The surface covered by this nanobody, on a Streptomyces peptidase M41 domain-containing protein, was a largely hydrophobic patch formed by two helices, neighboring strands and the end of the chain. All structures and binding effects described here were computed, and none was tested by experiment.

Target sequence: MTRRLLAEHEAAHAVVAAHYGQTVDSIRVGQQQGETRYSGTATPREHAAISAAGDLFNRELGTVRYEDFGCGDLADIEREHGLHALWRANRDARAVLVGQRQLVLDLADRLMDTPVLQLG

Starting nanobody: ELQLVESGGGLVQAGGSLTVSCAASGRSIILMALGWSRQAPGKERELVAGINPNGGTNYADSVKGRFTISRDNAKNTLYLQMNSLKPEDTAMYYCAAGRLGLGASFSDGEFTYWGQGTQVTVSG

Predicted complex (target, then binder):
Amino acid sequence: MTRRLLAEHEAAHAVVAAHYGQTVDSIRVGQQQGETRYSGTATPREHAAISAAGDLFNRELGTVRYEDFGCGDLADIEREHGLHALWRANRDARAVLVGQRQLVLDLADRLMDTPVLQLG
Amino acid sequence: ELQLVESGGGLVQAGGSLTVSCAASGRSIILMALGWSRQAPGKERELVAGINPNGGTNYADSVKGRFTISRDNAKNTLYLQMNSLKPEDTAMYYCAAGRLGLGASFSDGEFTYWGQGTQVTVSG
């Protein structure tokens, strides 16, 4: 796994959160894990789409070969909401991210240079 | 805290060109909607140009075709290139930033951070 893959993953979370009107407080890309912190009044369906965004971007829209590791976000959706909710979350995230691919890549570029971004 | 500082204003002859800049500090502007508003003496403030995080732009009819808004996220900076300037463009120009606005609408109500302004005066 590369830092680039993680940066794109976290940037995708941030972009989908912002799409749903959340305030993105910070994005962090560490050695093995990242974190996108946001706040607002997102619905459960919107939260699920935000959670699905990272792996979906890596799998379908990213610049780096995707490796299937550390995919807890998707397991959390399935565990809490069922398989239909997982499929819907992926569809919702895809609809946002297809139109915002370049923004995700620009944000990931920034995270490669500055691994902690304060946005909130 | 996000701070916005405009620069590049001044006196220019009608028909001339000028670029004003807005330097942001305190946090990244990459997920923010940005804009330029202006206020001439005795007039209400008007939104001149807006640019969203993905590069989409919108302009007031009075400046369309003459002004170009742009952003440089790596330098944390917003620009307004003003060409074919007219005396009626004379105003204090303000930089503004707000939440990520993925919608098409740009209005002063979407902006929560404002600079102090830079004066542009067009003579002739």

Residues are numbered sequentially along each chain, not by an antibody scheme. At the start, the binder's CDR1 loop laid Ile30 and Leu31 against target Val24, Leu103, Asp106 and Leu107, while the backbone of framework Asn73 hydrogen-bonded to target Arg110.

The first design, R27L+S28I, altered CDR1, where Arg27 lay against target Leu119 and bonded to the Gly120 backbone, and Ser28 grazed target Arg110, Gln118 and Leu119. Scoring placed it about level with the start, which remained the working design. Ile28 settled against target Leu117 and Leu119, but Leu27 made no lasting contact, so gain and loss may have canceled.

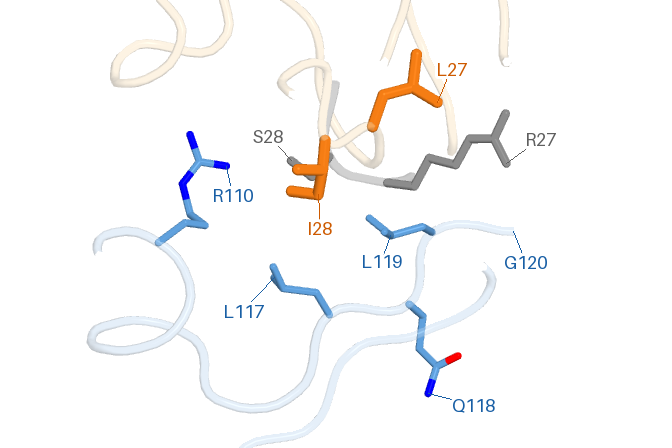
R27L+S28I beside target Arg110 and Leu117 to Gly120, with old side chains gray, new ones orange and target residues blue. The close-ups each come from a single predicted structure, whose polar contacts are dashed; only those that persist from model to model count as bonds in the text.

S28D changed only the loosely engaged Ser28. Following this edit, predicted binding was enhanced, and it entered the working design. Asp28 formed a salt bridge with target Arg110, touched Leu117 and Leu119, and paired backbones with Gln118. Binder Arg99, in CDR3, also gained hydrogen bonds to the target backbone at Leu119 and Gly120. The charge pairing probably helped seat both loops.

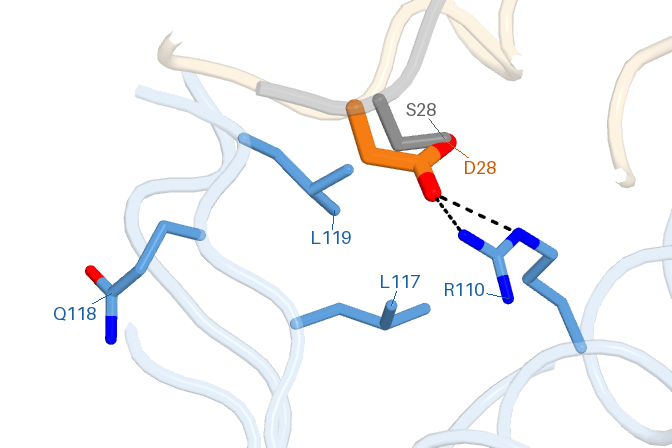
S28D beside target Arg110, Leu117, Gln118 and Leu119.

A33I+L102G replaced Ala33, which had no stable target contact, and CDR3 Leu102, which rested on target Val15, Ala18, His19, Gln100 and Leu103. With both in place, the modeled binder fell far short of the working design. Neither new residue engaged the target, and binder Arg99 lost its hydrogen bonds. Lost leucine packing was a likely cause, although the edits were not separated.

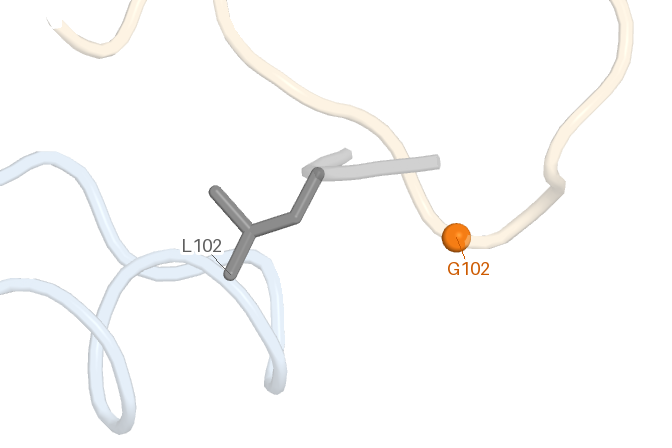
L102G, with the old binder laid onto the new pose.

R27Q+L102F exchanged the same leucine along with Arg27, then bonded to target Gly120. The mutant roughly preserved predicted binding and was not kept. Phe102 retained most of leucine's partners, whereas Gln27 only brushed the target's chain end. Another large hydrophobic side chain therefore seemed acceptable at 102.

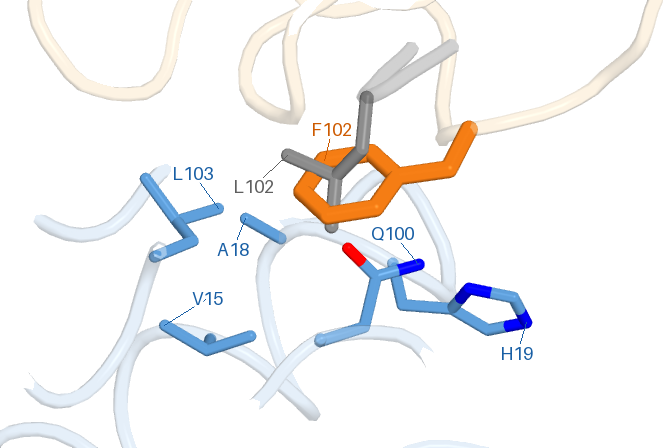
L102F among target Val15, Ala18, His19, Gln100 and Leu103.

D28Y replaced the aspartate paired with target Arg110. With it applied, binding was predicted to be reduced. Tyr28 still touched target Arg110, Leu117 and Leu119, but lacked the salt bridge and the backbone bond to Gln118. Packing apparently could not substitute for these polar interactions.

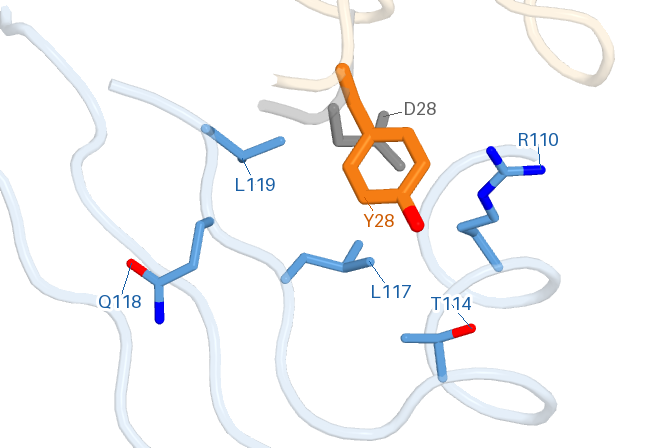
D28Y beside target Arg110, Leu117, Gln118 and Leu119.

G101K added a side chain to a CDR3 glycine with no persistent target contact. For this variant, predicted affinity stayed about level, and glycine was retained. Lys101 lay against target His19 and Tyr20, contacts that brought no evident benefit.

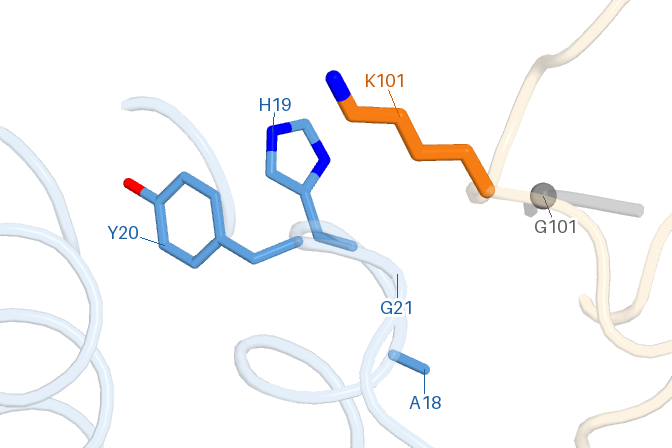
G101K beside target Ala18, His19, Tyr20 and Gly21.

M32G+N54G removed the side chains of Met32, which had no regular target partner, and CDR2 Asn54, which skimmed target Gln100. Scoring placed the pair below the working design. Gly54 remained at the margin, and binder Arg99 lost its bond to target Leu119. The glycines may have loosened the loops, but neither could be singled out.

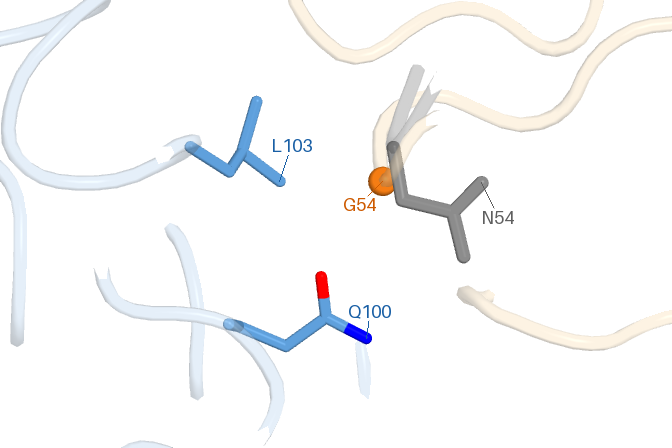
N54G near target Gln100 and Leu103.

N54D swapped the amide near target Gln100 for a carboxylate. Following the edit, computed binding was reduced. Asp54 made the same faint contact, while binder Leu102 parted from target Leu103. The local contacts offered no clear explanation.

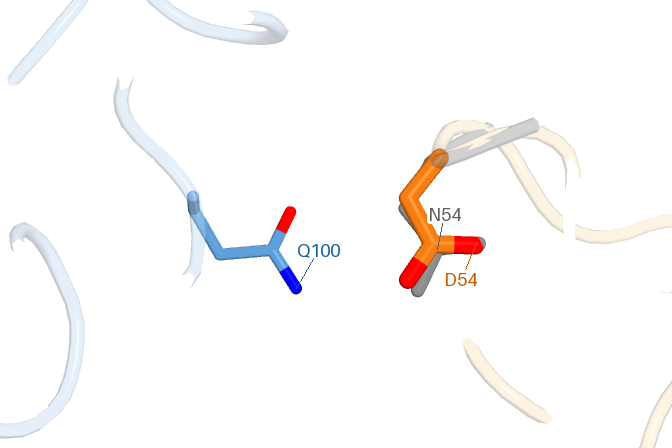
N54D near target Gln100.

R99K altered the arginine bonded to the backbone of target Leu119 and Gly120. With lysine in place, the binder was predicted to underperform the working design. Lys99 only grazed those residues and Thr23. Positive charge alone seemed insufficient, perhaps because lysine lacks arginine's reach and spread of hydrogen-bond donors.

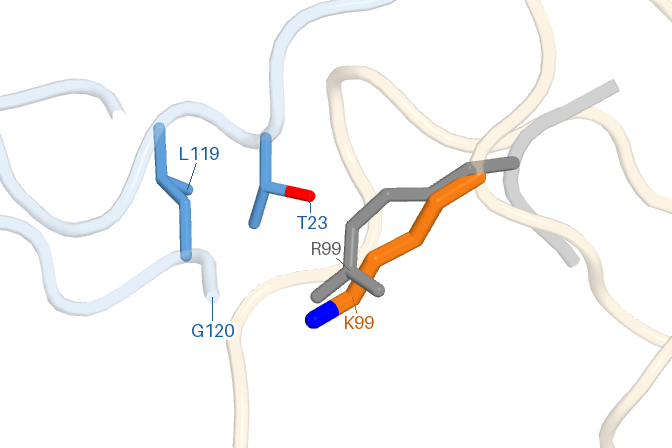
R99K beside target Thr23, Leu119 and Gly120.

L31M changed the CDR1 leucine seated on target Val24 and Leu103. The mutant showed greatly diminished predicted binding. Met31 met target Leu107 and Leu119 instead, and binder Arg99 and Leu102 both lost contacts. A flexible, unbranched chain probably fitted this patch differently enough to disturb CDR3.

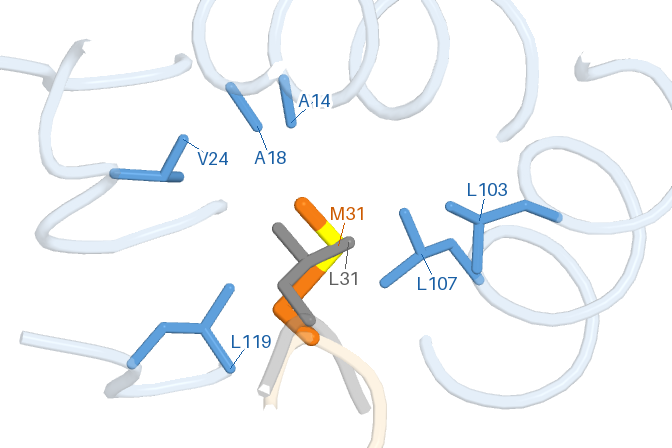
L31M among target Val24, Leu103, Leu107 and Leu119.

N54L made the residue bordering target Gln100 hydrophobic. With this edit applied, expected binding was sharply reduced. Leu54 pressed against that glutamine and bonded to it through its own backbone, but binder Asp28 lost its hold on target Gln118 and Leu119, and binder Pro53 left target Leu103. The local gain seemingly came at a greater cost elsewhere.

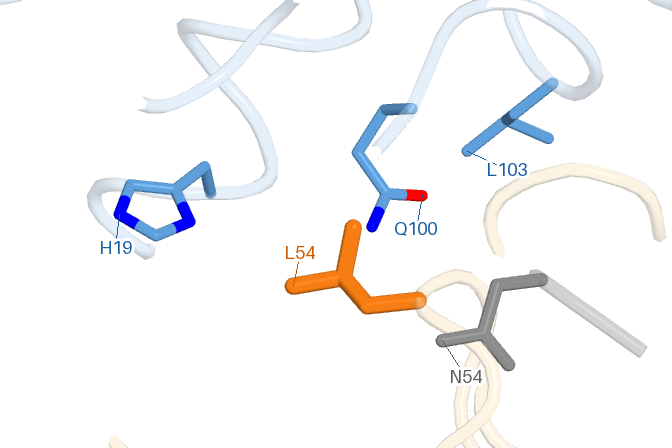
N54L near target His19, Gln100 and Leu103.

L31I substituted an isomer for the leucine on target Val24 and Leu103. Predicted affinity fell steeply relative to the working design. Ile31 kept Val24 but traded Leu103 for Leu119, and binder Arg27 and Arg99 lost hydrogen bonding to the target's chain end. Isoleucine branches nearer the backbone, suggesting that shape mattered as well as hydrophobicity.

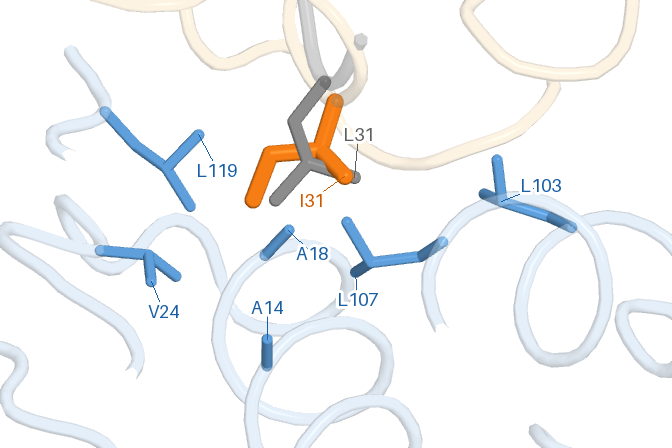
L31I among target Val24, Leu103, Leu107 and Leu119.

L31D put a charge in place of that same leucine. Scoring placed it far below the working design. No reliable bound arrangement emerged, plausibly because burying a carboxylate among hydrophobic side chains strips away its water without supplying a partner.

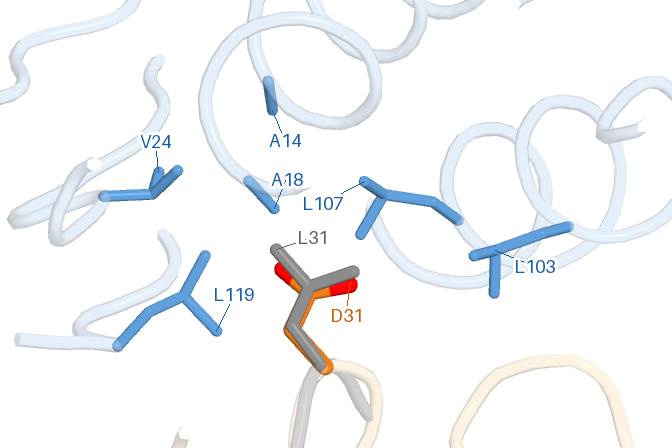
L31D laid onto the earlier design's pose, among target Ala14, Ala18, Val24, Leu103, Leu107 and Leu119.

R99Y introduced an aromatic ring where arginine bonded to target Leu119 and Gly120. Following this edit, predicted binding was enhanced, and the working design became S28D+R99Y. Tyr99 lay across target Ala18, Gln22, Thr23 and Val24 and hydrogen-bonded to the backbones of Val24 and Leu119. Binder Leu31 also reached target Ala14 and Ala18. Unlike lysine, tyrosine maintained bonding to the backbone, and its broader packing probably gave it the advantage over arginine.

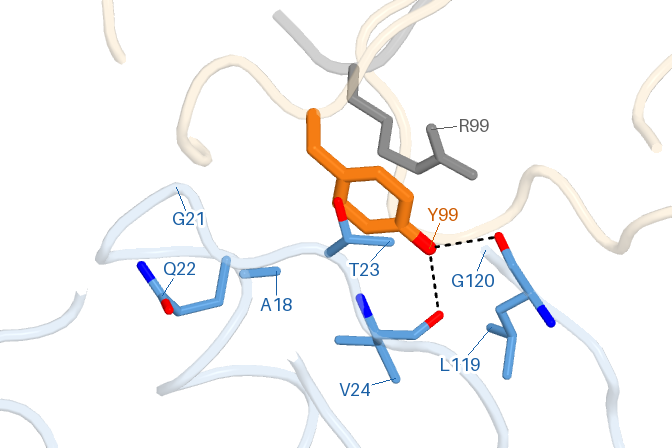
R99Y among target Ala18, Gln22, Thr23, Val24, Leu119 and Gly120.

L102R placed a charge where leucine covered target Val15, Ala18, His19, Gln100 and Leu103. With it in place, the modeled binder trailed the working design by a wide margin. Arg102 left that patch for target Tyr20 and a salt bridge with Glu46, while binder Arg27, Asp28 and Leu31 each lost contacts. Accommodating the arginine seemed to pull CDR1 out of position.

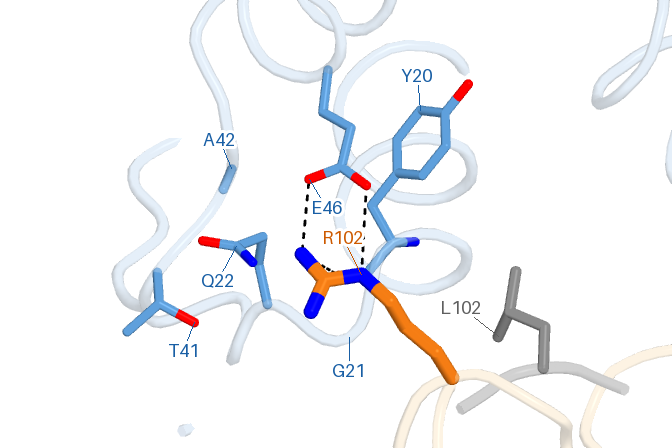
L102R near target Tyr20 and Glu46, with the old binder laid onto the new pose.

G101K+L102R replaced that leucine together with Gly101, which now brushed target Ala18, His19 and Gly21. The double mutant showed enhanced predicted binding and became the working design. Here Lys101 took up target Tyr20 and Glu46, while Arg102 lay against target His19 and paired backbones with it. Binder Leu31 also gained target Val15. Lysine may have satisfied the glutamate without displacing CDR1. The edits appeared to cooperate, although G101K was never tried alone alongside Tyr99.

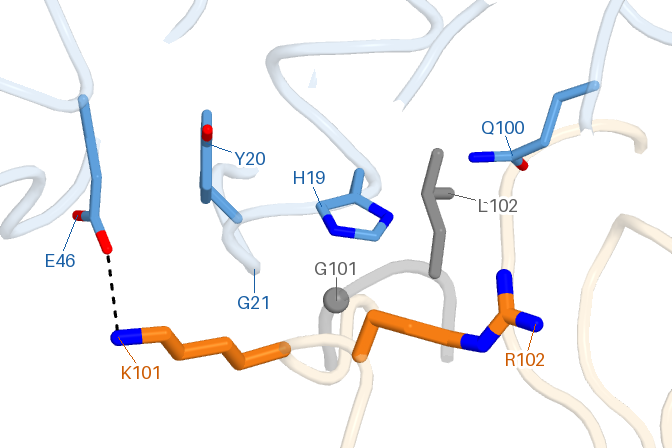
G101K+L102R near target His19, Tyr20 and Glu46, with the old binder laid onto the new pose.

The best design overall was S28D+R99Y+G101K+L102R, which had a confidently modeled interface and was predicted to bind far better than the start.

Final nanobody: ELQLVESGGGLVQAGGSLTVSCAASGRDIILMALGWSRQAPGKERELVAGINPNGGTNYADSVKGRFTISRDNAKNTLYLQMNSLKPEDTAMYYCAAGYLKRGASFSDGEFTYWGQGTQVTVSG

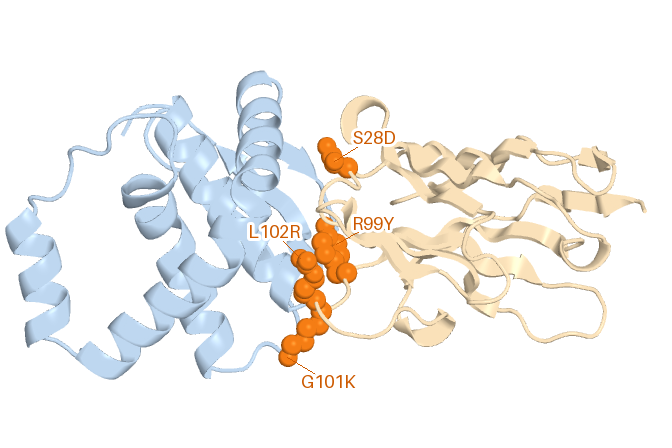
The final complex, with the target pale blue, the binder pale orange and the side chains of S28D+R99Y+G101K+L102R as orange spheres.

For this target, the predictions favored a hydrophobic center with polar anchors around it. Binder Leu31, supported by Ile30, filled the center around target Val24, Leu103 and Leu107. Position 28 did best with aspartate facing target Arg110, and position 99 with a tyrosine that both packed and bonded to exposed backbone. Position 102 suited a large hydrophobic residue, or arginine when Lys101 was there to meet target Glu46. The predictions argued against even conservative replacement of Leu31, against exchanging Asn54 despite its modest contact, and, less certainly, against new loop glycines. They also disfavored gaining a contact at the rim at the expense of those made by CDR1.